# Shaping a minibinder for a YdhG-like protein

The target is a bacterial YdhG-like domain-containing protein, possibly a single domain of it.

Target sequence: MLNYEVFKPEEQPTQAAMEAFMSPEIFALFAALDHDLQETYQIKPKFSYSNCAMNQNIWRGWNIKYQKSGRSFCTIYPQQDYFLALVPGTSFKVRNKENVKEVMLAVALRKEALQAKK

The binder is a 70-residue helical minibinder.

Starting sequence: SQRAQLLREIRQLIREIEAAPMREDDRNALKLLLFEITEGNRDGAPMSELRRQFAEVQRLFRIAVAIAAQ

The target's site combines strands bearing Y77, Y82, L84 and L86 with loops around M54 and G89 and at the N-terminus. Binder helix 2 lies across it, flanked by helices 1 and 3. All structures and outcomes here are computed predictions, not laboratory measurements. Each step alters the working design, the best one so far.

## 1. What does N28D/L60E do?

The modelled interaction gets weaker, and the pair is dropped. Binder N28, in helix 2, hydrogen-bonds to target Y77 and touches L86, while binder L60, in helix 3, rests against target M54. The variant cannot be placed reliably on the target. Charges beside nonpolar residues may be costly, but neither replacement can be singled out.

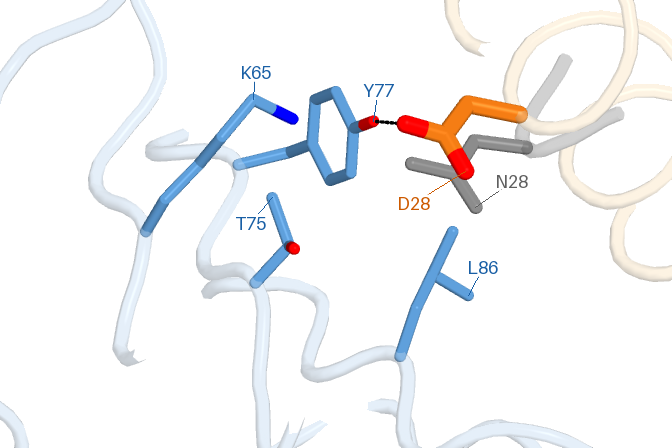
N28D with target K65, T75, Y77 and L86; close-ups show the old side chain in gray, the new in orange and target residues in blue. Throughout, dashed lines are the polar contacts of just the one model drawn; some don't hold up in repeat predictions, and the text doesn't count them.

## 2. How does L32V fare?

It brings a predicted gain and is kept. In helix 2, leucine contacts target W59, Y77, L84 and L86; valine trades L86 for L2. Binder E36 also gains contacts with target M1 and L2, while binder N28 loses its hydrogen bond. The smaller side chain may let the helix settle toward the target's N-terminus.

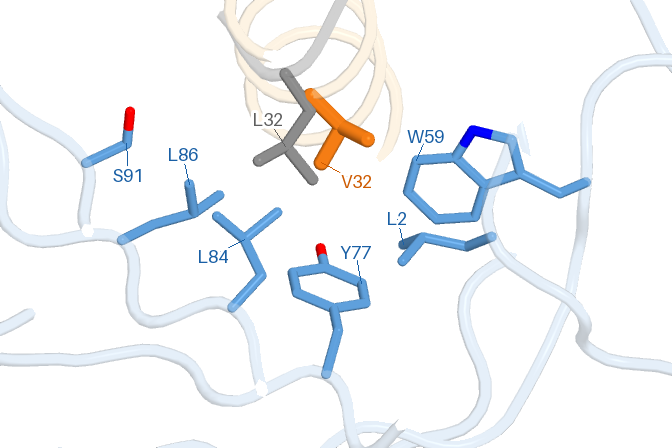
L32V among target L2, W59, Y77, L84 and L86.

## 3. What about N28D alone?

The predicted effect is strongly negative, so N28 stays. Aspartate keeps the contact with target L86 and adds a salt bridge to K65, but binder E24 loses its hold on target K65 and Q67. The two acids may compete for one lysine.

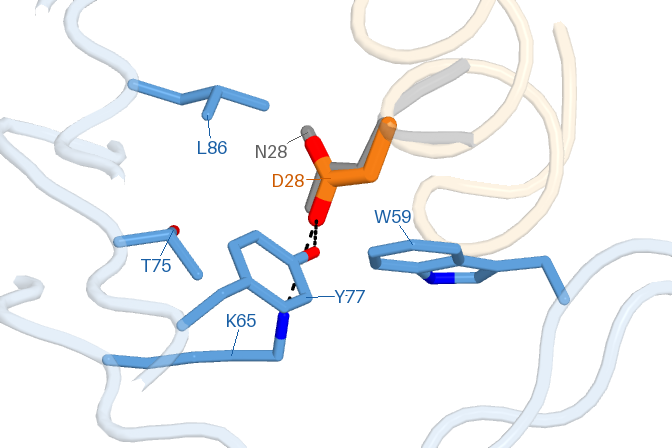
N28D beside target W59, K65, Y77 and L86.

## 4. What follows from E18N?

A large predicted loss follows, and the replacement is discarded. Binder E18, in helix 1, lies against target P88 and G89 and hydrogen-bonds to the G89 backbone. Asparagine makes no lasting contact, and binder E24 and V32 lose contacts too. A neutral amide may hold this loop less well than a carboxylate.

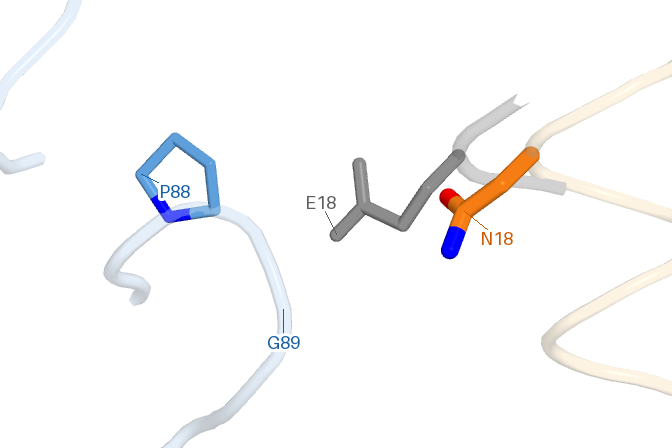
E18N near target P88 and G89.

## 5. What does T38R/V65I change?

The modelled interaction gets stronger, and both replacements carry forward. Threonine 38, in helix 2, has no stable partner, whereas the longer arginine hydrogen-bonds to the side chain and backbone of target S91. Binder F35 also picks up target Y82. Position 65, in helix 3, makes no steady contact either way, so arginine is the likelier cause, though this step cannot separate them.

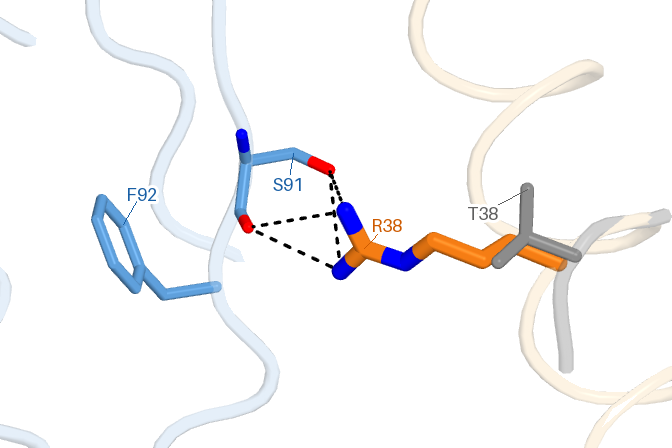
T38R beside target S91 and F92.

## 6. How does V32L/L33M compare?

This helix 2 pair is expected to hurt badly and is set aside. Leucine 32 exchanges target L2 and L84 for W59 and L86. Binder L33 rests on target W59 at this point, whereas methionine only grazes I58. Helix 1 loses packing against target P88 and G89, suggesting that the pair shifts the binder away from that loop.

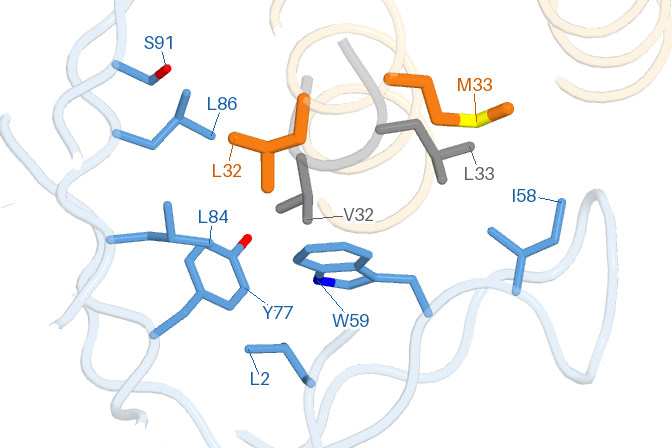
V32L/L33M with target L2, I58, W59, Y77, L84 and L86.

## 7. What is the effect of E18D?

It is computed to be favorable and joins the working design. Aspartate gives up glutamate's packing on target P88 and G89 but retains the G89 backbone hydrogen bond, and binder K31 gains one to the backbone of target V87. Given the result with similarly sized asparagine, this position seems to prefer a side chain both short and acidic.

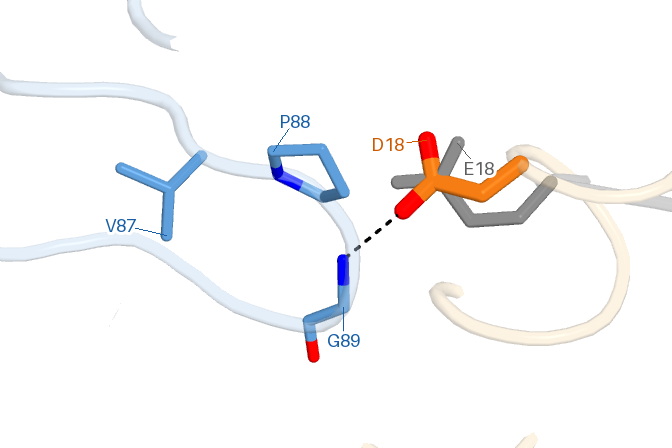
E18D beside target V87, P88 and G89.

## 8. What happens with F35D?

The modelled interaction gets much weaker, and F35 remains. This helix 2 ring sits against target Y82, L84 and K93; with aspartate, no dependable binding arrangement emerges. A small charged group probably cannot substitute for that broad nonpolar surface.

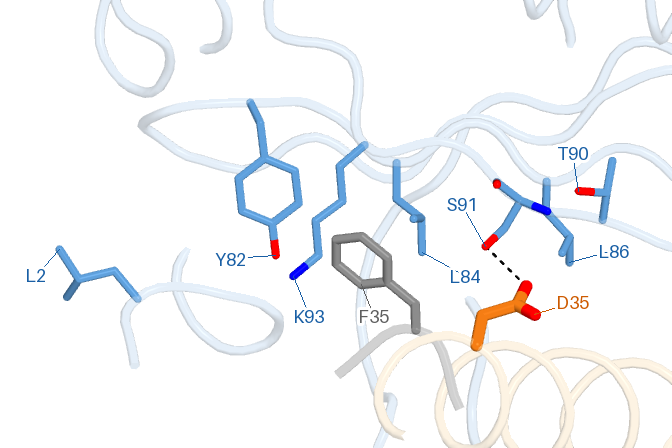
F35D among target L2, Y82, L84, L86 and K93.

## 9. What does R23L do?

The prediction is essentially unchanged, so R23 stays. From a binder loop, arginine touches target A53 and hydrogen-bonds to the N51 backbone, while leucine merely brushes A53. These contacts appear to contribute little.

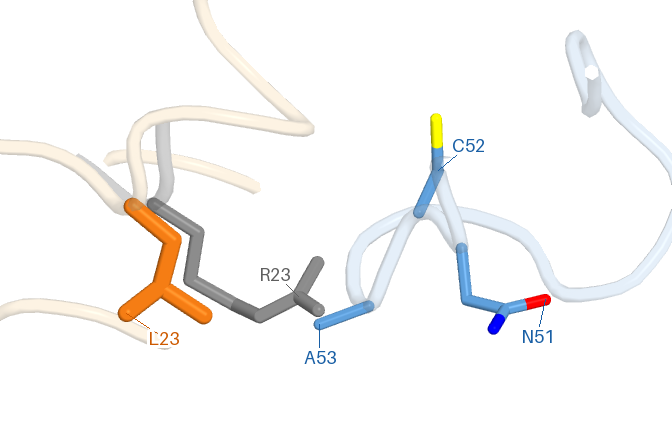
R23L near target N51, C52 and A53.

## 10. How does F35N fare?

It produces a large predicted loss and is rejected. Asparagine hydrogen-bonds to target S91 but forfeits the ring's packing on Y82, L84 and K93. Binder K31 and E36 also lose bonds to the target backbone. Since neutral and charged replacements both fare poorly, the missing nonpolar bulk is the likely problem.

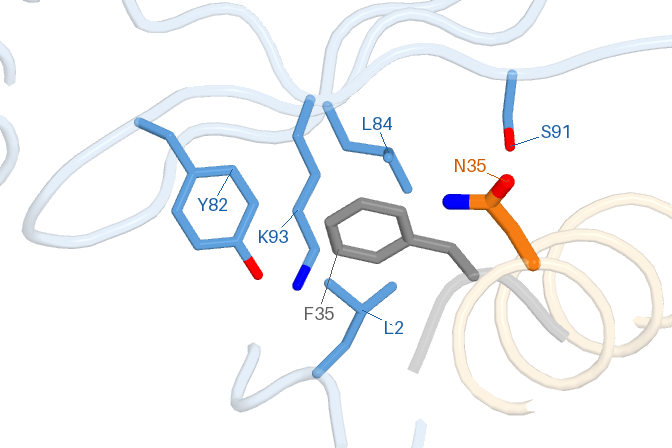
F35N with target Y82, L84, S91 and K93.

## 11. What comes of I14N?

The predicted effect is positive, and N14 is adopted. In helix 1, isoleucine touches target G89; asparagine touches T90 as well. Binder K31 and R38 gain hydrogen bonds to T90, and binder V32 reaches target L86. A small polar residue may fit this polar stretch better, helping its neighbors engage.

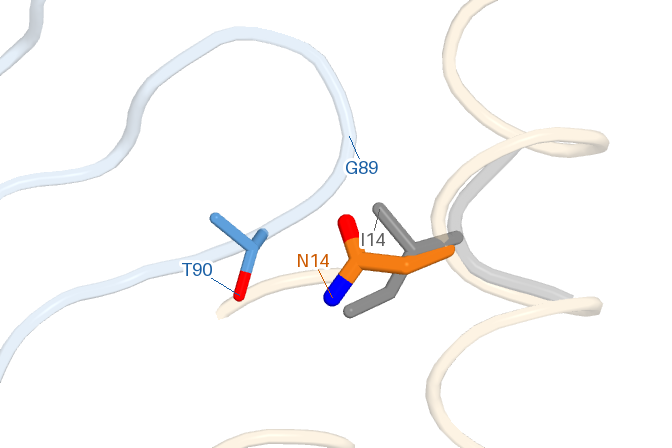
I14N beside target G89 and T90.

## 12. What does I67M change?

The modelled interaction holds about level, and I67 is retained. Both side chains, near the end of helix 3, lie against target A53 and M54, so either nonpolar shape seems adequate.

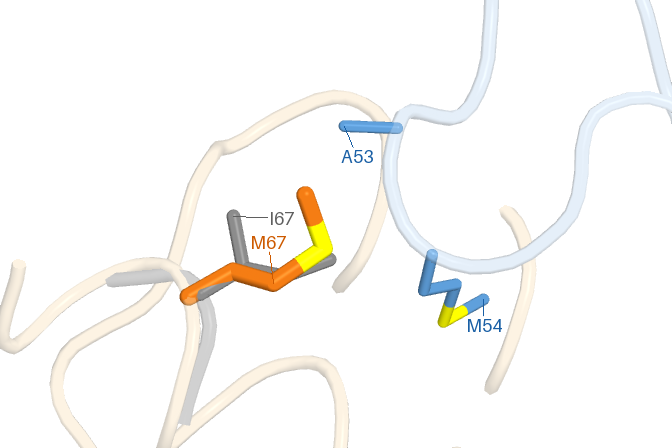
I67M with target A53 and M54.

## 13. What is the effect of E36L?

It is expected to hurt and is not kept. Binder E36, in helix 2, touches target M1 and hydrogen-bonds to the L2 backbone. Leucine contacts both residues, but its side chain cannot form that bond, and the added packing apparently does not compensate.

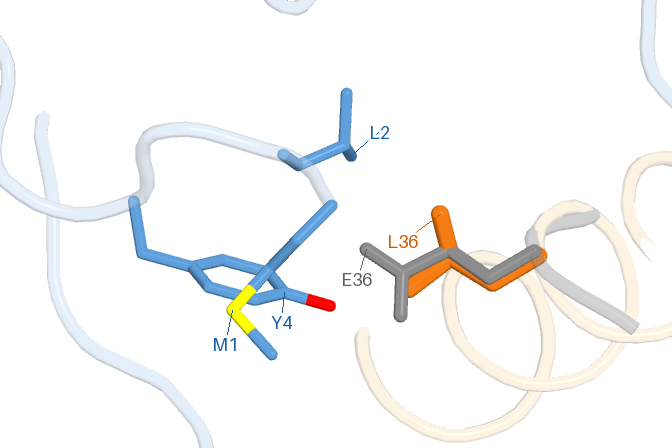
E36L near target M1, L2 and Y4.

## 14. What happens with R38T?

This reversal is computed to be highly unfavorable, so R38 stays. Threonine loses arginine's hydrogen bonds to target T90 and S91, and binder K31 loses its bond to the T90 backbone. Because binder I65 remains in place, this step isolates the value of arginine.

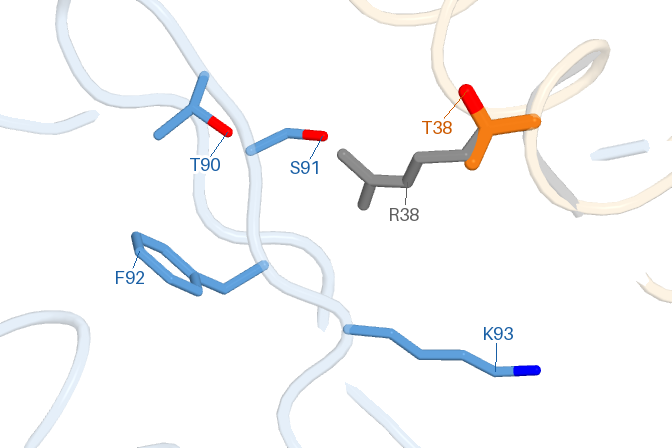
R38T beside target T90, S91, F92 and K93.

## 15. How does N14V/D18E compare?

The predicted loss is large, and both helix 1 replacements are dropped. Valine keeps target G89 but loses T90, while glutamate keeps the G89 hydrogen bond and adds packing on P88 and G89. Binder K31 loses its bonds to the target backbone at V87 and T90. That may explain the loss, though each replacement's share is unknown.

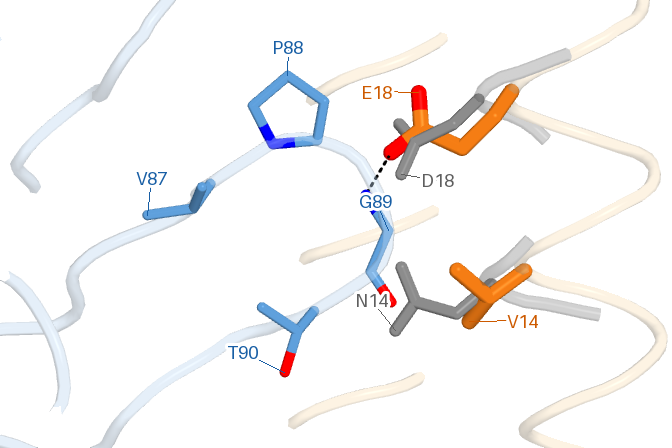
N14V/D18E with target V87, P88, G89 and T90.

## 16. What follows from R42E/L60V?

The predicted effect is roughly neutral, and the working design stands. Binder R42, in helix 2, sits near the like-charged target R95; glutamate removes that pairing but finds no steady partner. At binder position 60, valine keeps target M54 and I58 but loses N55. The replacements may each matter little, or they may cancel.

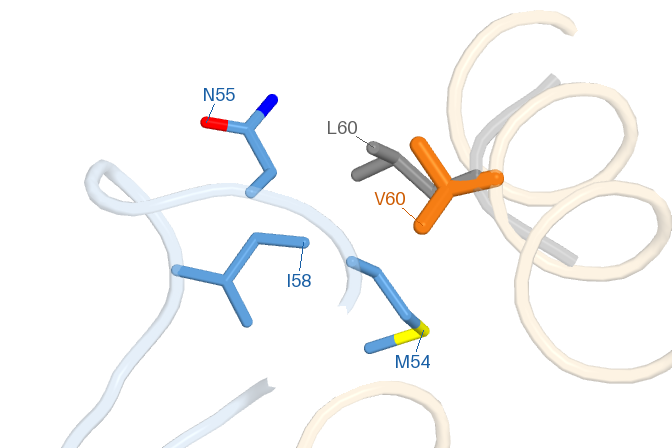
L60V near target M54, N55 and I58.

## The resulting design and what the target wants

The best design is the one from step 11, carrying I14N/E18D/L32V/T38R/V65I. It shows a large predicted gain over the start, with a confidently modelled interface.

Final sequence: SQRAQLLREIRQLNREIDAAPMREDDRNALKVLLFEIREGNRDGAPMSELRRQFAEVQRLFRIAIAIAAQ

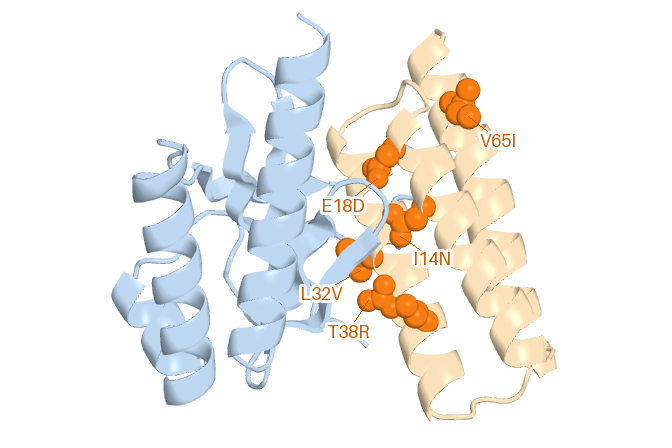
The final complex, with the target pale blue, the binder pale orange and side chains that differ from the start as orange spheres.

The predictions favor a nonpolar center on binder helix 2: a compact valine at 32 against target L2, Y77, L84 and L86, and phenylalanine at 35 against target L2, Y82, L84 and K93. Nonpolar helix 3 residues cover target M54, with some latitude at binder position 67.

Around that center, they favor hydrogen bonds to the target's backbone. Binder D18 supplies a short acid for target G89, binder K31 and R38 supply long donors for target V87, T90 and S91, and binder E36 supplies an acceptor for target L2. A small polar residue at binder position 14 appears to support this network.

On the binder, the predictions argue against small polar residues at 35, an acid at 28, asparagine at 18, leucine at 32 or 36, and threonine at 38.